Mutating an antibody Fv against a lipoyl-binding domain

The target is a lipoyl-binding domain-containing protein from Actinomycetes, possibly just one domain of it: MVEVLFPMMTGDPQDQGVLTLWLVPDGDAVRPYQVLAEVTIDKFDAEINAPAAGVLTWHVQEGDEVAQGAVIATIA

The starting antibody Fv is: VH: DVQLKQSGPGLVQPSQSLSITCTVSGFSLTKRAIHWVRQSPGKGLEWLGVILGAGEPDYNAAFISRLTISKDNSKSQVFFKMNSLQANDTGIYYCGRQDLDIPIAYWGQGTSVTVSS VL: DIQMTQTTSSLSASLGDRVTISCRASQDIDGGVNWYQQKPDGTVKLLIYYTDNLYSGVPSRFSGSGSGTDYSLTISNLEQEDIATYFCQQDYSTTLTFGGGTKLEIK

Structure prediction before any mutation:
């Protein structure tokens, strides 16, 4: 099982971001580096990539506020 | 109109460094991963590494000790730097964009690299 | 690392032929294979991804198949423009690896 983390995008680890969009449905198979989600924090936008192949399980929903470094999904 | 344009060829002497810039257009580097692949006469195609939309690189373990991939999102540039080149590093080096759930669909034109012996 | 083997390094066929190029993985990769075409001028194009999905703009005479460790690219009705080298590639593991390539020539 591999954890997918909200990336460290700002110099302050206390800053929270938002998961704005899931691009892969909960429970779908993913491949390494596949784009999974869009996130935003302050003025930064980024897409989150799969760190491994496997079945994706969401831990957060679209619109949720998420701390940098927090688990947003797992891949098993 | 996705394009990846690579800097010109690097003439490299043994033990020196190779630097290539991949300049992209038609998309934002925060939205797509950029891979690096080389082709050599003896080894064919080899995946070297990737830089992800969020800025994290991942490397082929065989190259991790001498390879750095970085980027400047505001300039739409990805930087490839490999140290300690030897003759068997001679080949053509490509940057390539991975799309969503599709692997590397857009490739740069390639950078021919010769390491003189 | 997962080794991808294309035992046929070159292949010669006639226009209109049906050609199959094989690729074997050193372990089960659960369909995580992609196919690329490299033209003689060095340009590389994606043909097929995840075993059998045809990439946009690729002619329908290209198809992919396989499972487990054994995968194939098929070109039906071979055309002159299909002169190229064909590579399989796995994305089952994070260290992506390519097959050695199969050079296709028209006789």

The site comprises strand residues E38 and D45 to N49, and loop residues P7, R31 to V35 and P51 to A53. Target residues have no prefix, while H: and L: mark the antibody's heavy and light chains, each numbered sequentially. Nothing here is measured: all structures and outcomes are computed. Each round mutates the reference, the best design so far.

Problem 1. True or false: relative to the starting design, L:Y92->L would favor binding.

Solution. False; predicted binding is about the same. This CDR-L3 mutation trades an aromatic ring for a branched aliphatic side chain. Neither design can be placed reliably on the target, so there are no contacts to compare. L:Y92 stays.

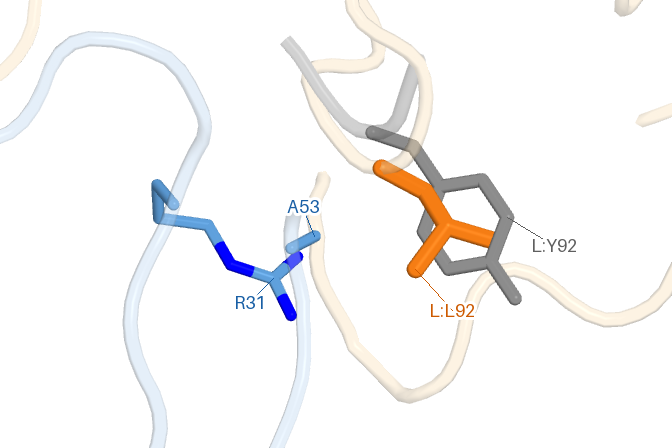
L:Y92->L near target R31 and A53, with the old side chain gray, the new one orange and target residues blue. In every panel, a dashed line is a polar contact in that particular model; the text counts only contacts that most of the models share.

Problem 2. Do H:L52->H, H:A54->F and L:D91->E bring about stronger binding than the reference's?

Solution. No, predicted binding weakens. Two rings enter CDR-H2 and an acid in CDR-L3 lengthens. The pose remains uncertain, so contacts cannot explain the loss, and all three mutations are dropped.

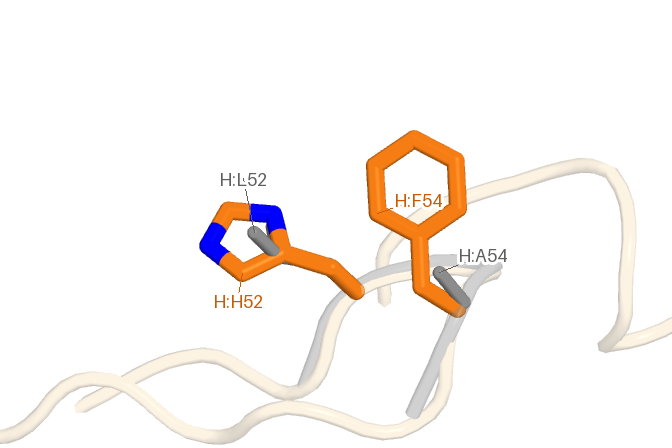
H:A54->F and H:L52->H, with the old binder laid onto the new pose and no target residue near enough to draw.

Problem 3. True or false: a variant with H:L52->W, H:D101->Y and L:D91->S would outperform the reference.

Solution. False, it is predicted to underperform. It adds aromatic bulk to CDR-H2 and CDR-H3 and removes two negative charges, again without a dependable pose. The cause is unresolved, and the starting design remains the reference.

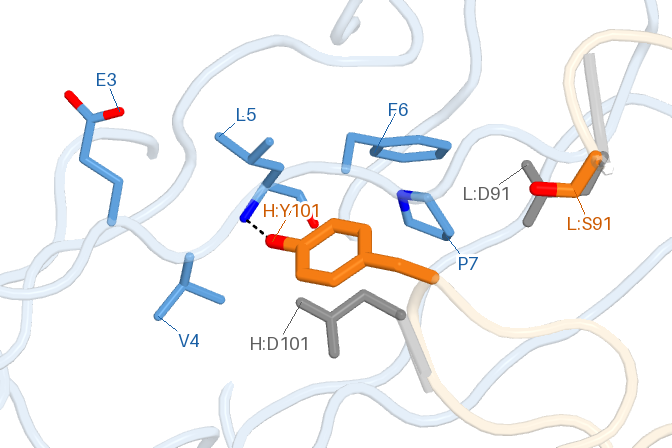
H:D101->Y and L:D91->S beside target E3 to P7, with the old binder laid onto the new pose.

Problem 4. True or false: relative to the reference, L:L96->W would favor binding.

Solution. True, according to the prediction. A well-defined pose now emerges, with this CDR-L3 tryptophan resting against target Y33. The broad indole probably gives the tyrosine ring a surface that leucine cannot supply, helping to settle the whole Fv. L:W96 is carried forward.

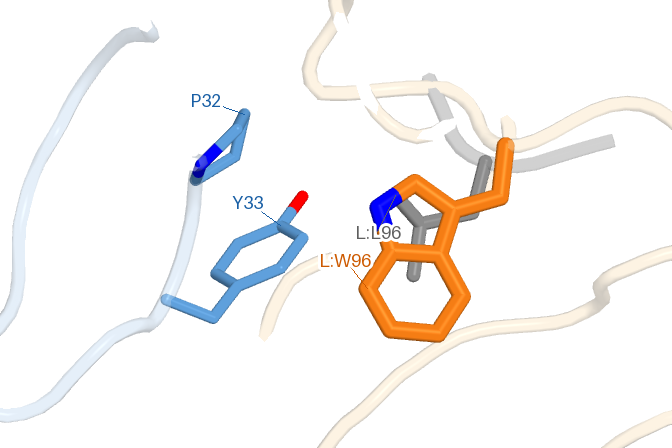
L:L96->W with target P32 and Y33.

Problem 5. Does L:D91->N bring about stronger binding than the reference's?

Solution. No; predicted binding roughly matches it. The CDR-L3 aspartate lies against target R31 and forms a salt bridge with it. Asparagine, similar in size but neutral, only grazes R31 and P32. The tie suggests that this salt bridge is dispensable here. L:D91 stays.

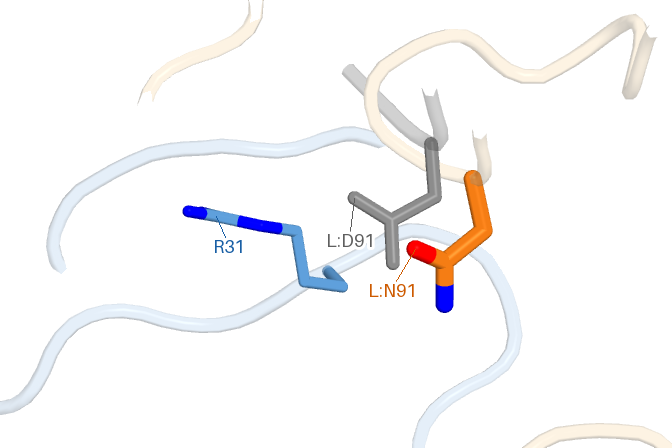
L:D91->N with target R31.

Problem 6. True or false: a variant with H:V50->M and H:L52->N would outperform the reference.

Solution. False, it is expected to underperform. Both CDR-H2 residues touch target Y33 in the reference, and H:L52 also meets N49. With a longer side chain at one position and a polar one at the other, the pose becomes uncertain. Either could disturb the nonpolar surface around Y33, and neither is kept.

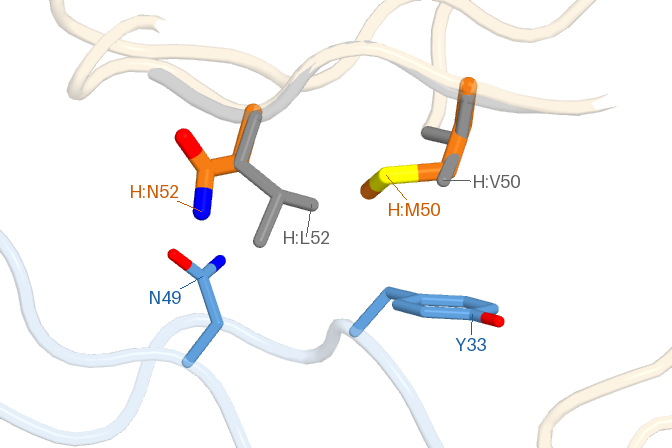
H:L52->N and H:V50->M with target Y33 and N49, the variant laid onto the earlier pose.

Problem 7. True or false: relative to the reference, H:Q98->K with L:D91->W would favor binding.

Solution. False; the pair is predicted to disfavor binding strongly. H:Q98 in CDR-H3 lies against target Y33, and L:D91 pairs with R31. The variant has no reliable pose. A new charge beside Y33 or a bulky ring beside R31 could be responsible, and both are discarded.

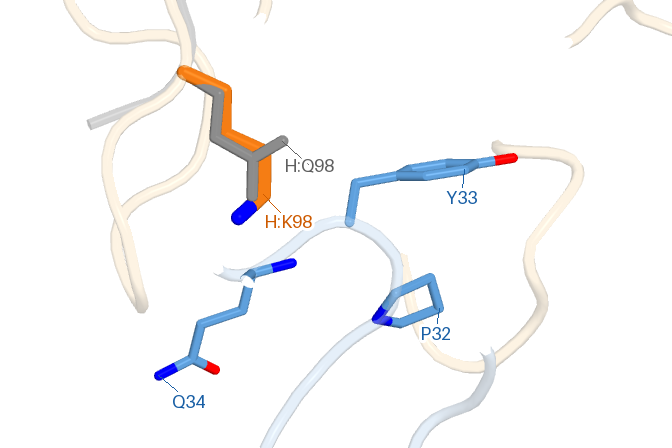
H:Q98->K with target P32, Y33 and Q34, the variant laid onto the earlier pose.

Problem 8. Do H:D58->W, L:D91->K and L:Y92->N bring about stronger binding than the reference's?

Solution. No, computed binding weakens. In the reference, H:D58 in CDR-H2 hydrogen-bonds to target Y33, L:D91 pairs with R31, and L:Y92 touches A53. The variant loses its defined pose. Tryptophan cannot accept that hydrogen bond and lysine may repel R31, but the effects cannot be separated. None is kept.

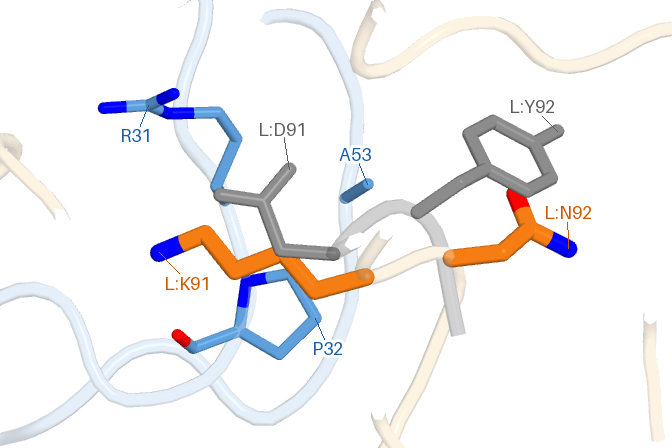
L:D91->K and L:Y92->N with target R31, P32 and A53, the variant laid onto the earlier pose.

Problem 9. True or false: the H:L52->N variant would outperform the reference.

Solution. False, it is predicted to underperform. Replacing the leucine that touches target Y33 and N49 is enough to unsettle the pose, so round 6 need not have failed because of its methionine. Asparagine is nearly leucine's size, which suggests that nonpolar character matters here. H:L52 stays.

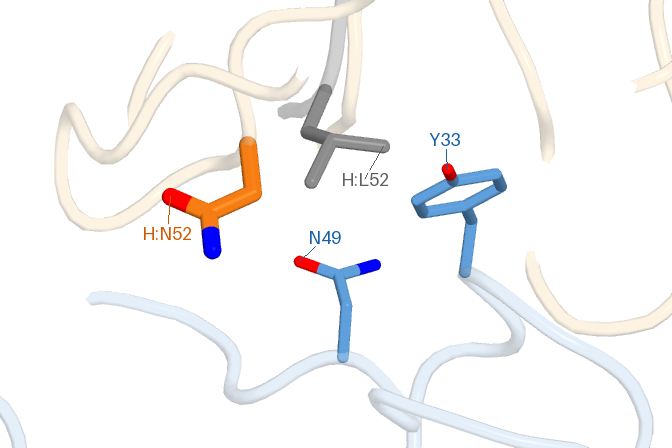
H:L52->N with target Y33 and N49.

Problem 10. True or false: relative to the reference, L:N34->D with L:D91->E would favor binding.

Solution. False; modelled binding is essentially unaffected. L:N34 in CDR-L1 brushes target R31, whereas aspartate there makes no lasting contact. L:E91 only skims R31 and P32, losing the salt bridge, while the H:G53 backbone gains a hydrogen bond to N49. Extra negative charge near an arginine evidently need not produce an ion pair. The reference stands.

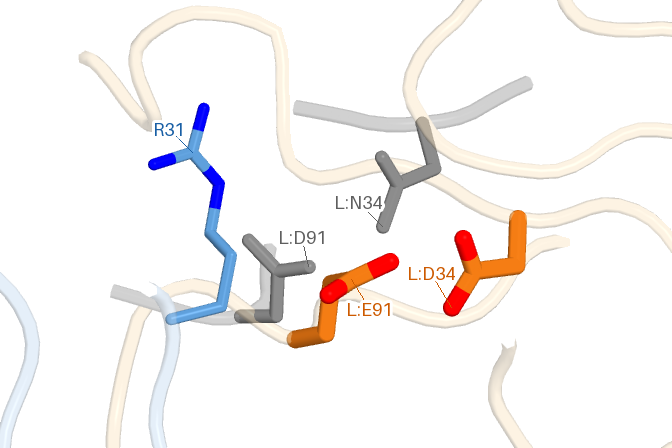
L:D91->E and L:N34->D with target R31.

Problem 11. Does H:K31->I bring about stronger binding than the reference's?

Solution. No; predicted binding is about equal. Lysine and isoleucine at this CDR-H1 position both lie against target E47. The lysine forms no salt bridge, so its hydrocarbon portion probably makes the contact, which isoleucine can mimic. The mutation is not adopted.

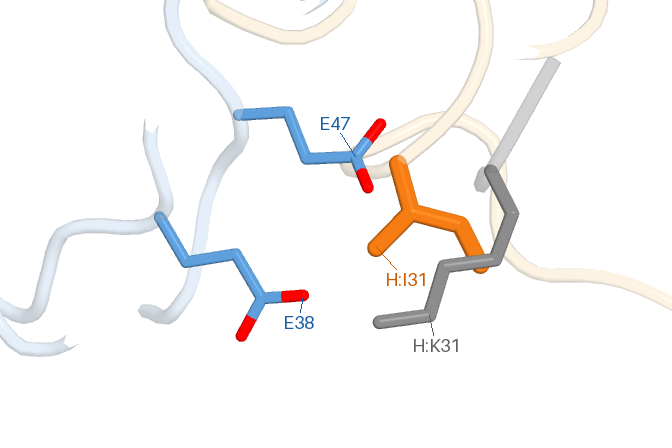
H:K31->I with target E38 and E47.

Problem 12. True or false: the H:K31->F variant would outperform the reference.

Solution. True, it is predicted to outperform it. Where lysine reaches only target E47, phenylalanine covers E38, D45, A46 and E47. H:T30 now meets A46, and the backbones of H:A33 and H:G53 hydrogen-bond to E47 and N49, respectively. Since isoleucine only ties, the gain probably comes from a flat ring spreading over the strands, acidic though they are. H:F31 is carried forward.

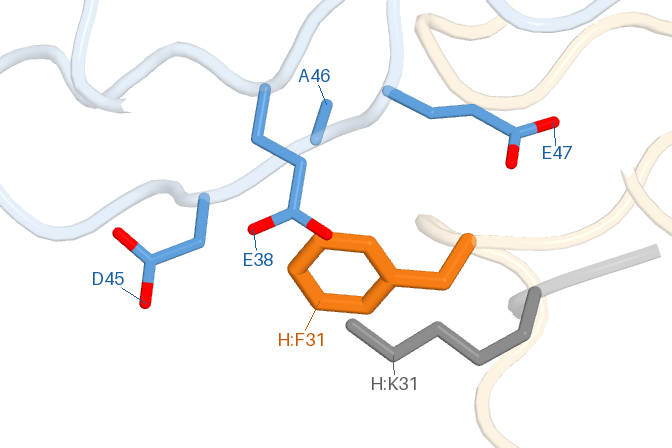
H:K31->F with target E38, D45, A46 and E47.

Problem 13. True or false: relative to the reference, H:D58->N, L:Y55->N and L:D91->E together would favor binding.

Solution. True, as modelled. H:N58 preserves aspartate's contact and hydrogen bond with target Y33, so that bond needs no charge. L:55, in CDR-L2, makes no persistent contact before or after. L:E91 keeps the salt bridge to R31 and adds close contact with it, while H:A33 loses its hydrogen bond to E47. No single mutation can be credited, and all three are carried forward.

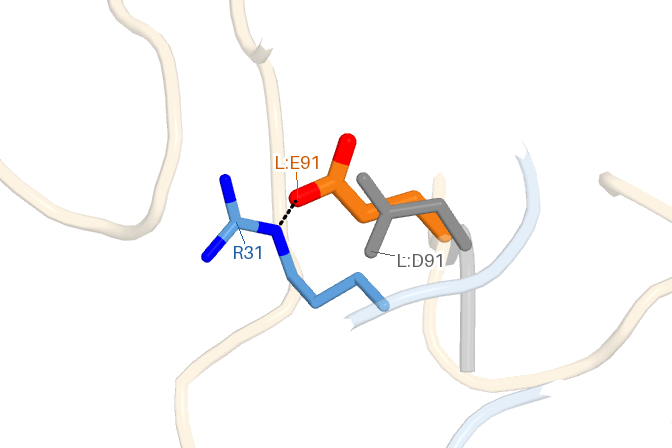
L:D91->E with target R31.

Problem 14. Do H:T30->L, H:A33->R and L:Y92->F bring about stronger binding than the reference's?

Solution. No, predicted binding weakens greatly. H:T30 in CDR-H1 touches target A46 and hydrogen-bonds to the D45 backbone through its side chain and to the E47 backbone through its own. H:A33, in the same loop, grazes E47 and N49, as L:Y92 does P32 and A53. The variant cannot be placed reliably. Leucine lacks threonine's hydroxyl and arginine may be too large, though neither is isolated. All three are dropped.

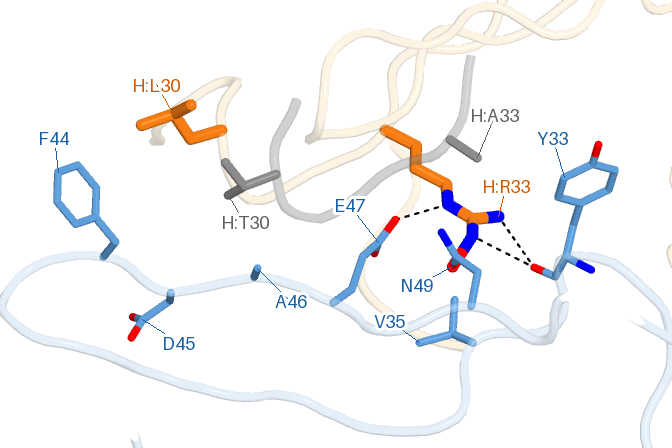
H:T30->L and H:A33->R with target Y33, V35, F44 to E47 and N49.

Problem 15. True or false: the H:L100->G variant would outperform the reference.

Solution. True, it is expected to outperform it. The CDR-H3 leucine presses against target V35, which glycine only brushes, and L:T94 gains contact with A52. These contacts do not fully explain the gain. Removing the side chain may let the loop flex or sit closer. H:G100 is carried forward.

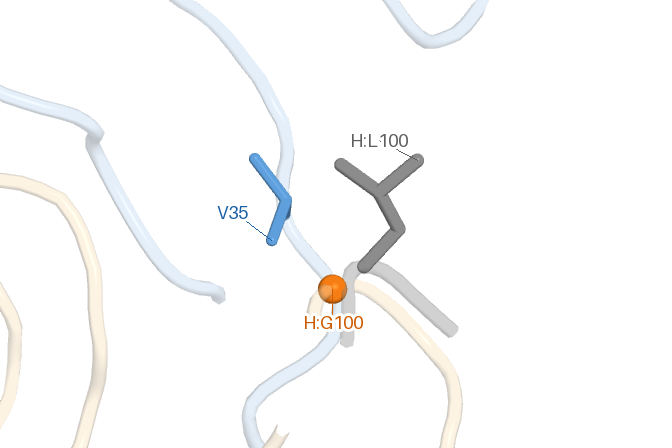
H:L100->G with target V35.

Problem 16. True or false: relative to the reference, H:A33->L would favor binding.

Solution. False; it is predicted to disfavor binding sharply. Alanine just skims target E47 and N49, whereas leucine presses on Y33 and N49, and H:R32 gains a salt bridge to E47. However, N49 loses both its contact with H:L52 and its hydrogen bond with H:G53. The added bulk probably wedges CDR-H2 away, and crowding would also fit the arginine in round 14. H:A33 stays.

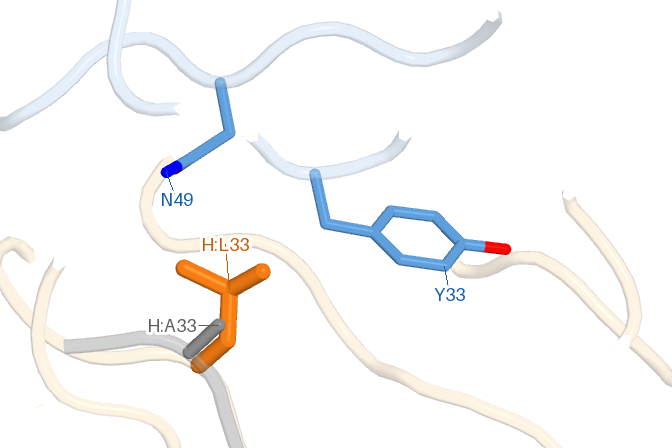
H:A33->L with target Y33 and N49.

Problem 17. Do L:G32->A and L:E91->D bring about stronger binding than the reference's?

Solution. Yes, stronger binding is predicted. Glycine in CDR-L1 makes no steady contact, while alanine lightly touches target R31. The restored L:D91 retains the salt bridge and nestles against R31. In CDR-H3, H:Q98 gains contact with Y33, H:G100 forms a backbone-to-backbone hydrogen bond with V35, and the H:D101 backbone bonds to R31. The pair may let the loops seat more snugly, but their shares are unknown. Both are kept.

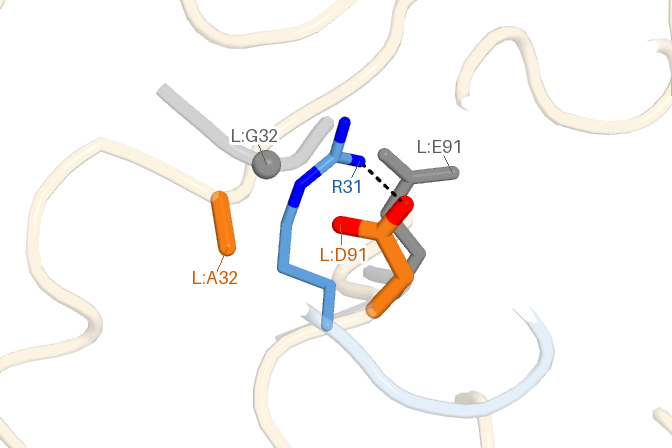
L:E91->D and L:G32->A with target R31.

The best design overall comes from round 17: VH: DVQLKQSGPGLVQPSQSLSITCTVSGFSLTFRAIHWVRQSPGKGLEWLGVILGAGEPNYNAAFISRLTISKDNSKSQVFFKMNSLQANDTGIYYCGRQDGDIPIAYWGQGTSVTVSS VL: DIQMTQTTSSLSASLGDRVTISCRASQDIDGAVNWYQQKPDGTVKLLIYYTDNLNSGVPSRFSGSGSGTDYSLTISNLEQEDIATYFCQQDYSTTWTFGGGTKLEIK

It differs from the start by H:K31->F, H:D58->N, H:L100->G, L:G32->A, L:Y55->N and L:L96->W. Its predicted binding is far better and its modelled interface is well defined, though whether it really binds is unknown.

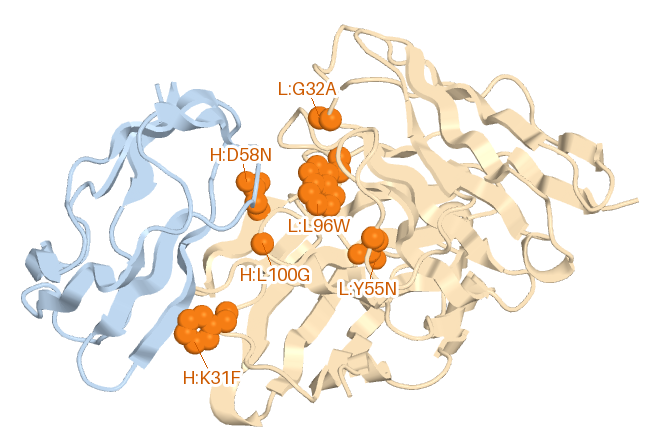
The final complex, with the target pale blue, the binder pale orange and side chains that differ from the start as orange spheres.

The predictions favor a binder that encloses target Y33, with tryptophan at L:96, nonpolar side chains at H:50 and H:52, and hydrogen-bonding partners such as H:N58 and H:Q98. H:H35, H:W47 and the L:T94 backbone complete that pocket. Along the D45 to E47 strand, they favor an aromatic ring at H:31, alongside the hydrogen bonds of H:T30. Small residues suit H:33, which appears to leave N49 accessible to H:L52 and H:G53, and H:100, whose backbone meets V35. Target R31 is held by L:Y50, the H:D101 backbone and an acid at L:91, although asparagine there is tolerated.

The predictions argue most clearly against bulk at H:33 and a polar asparagine at H:52. Lysine at H:98, tryptophan at H:58, leucine at H:30, and tryptophan or lysine at L:91 are also suspect, but appear only in losing combinations.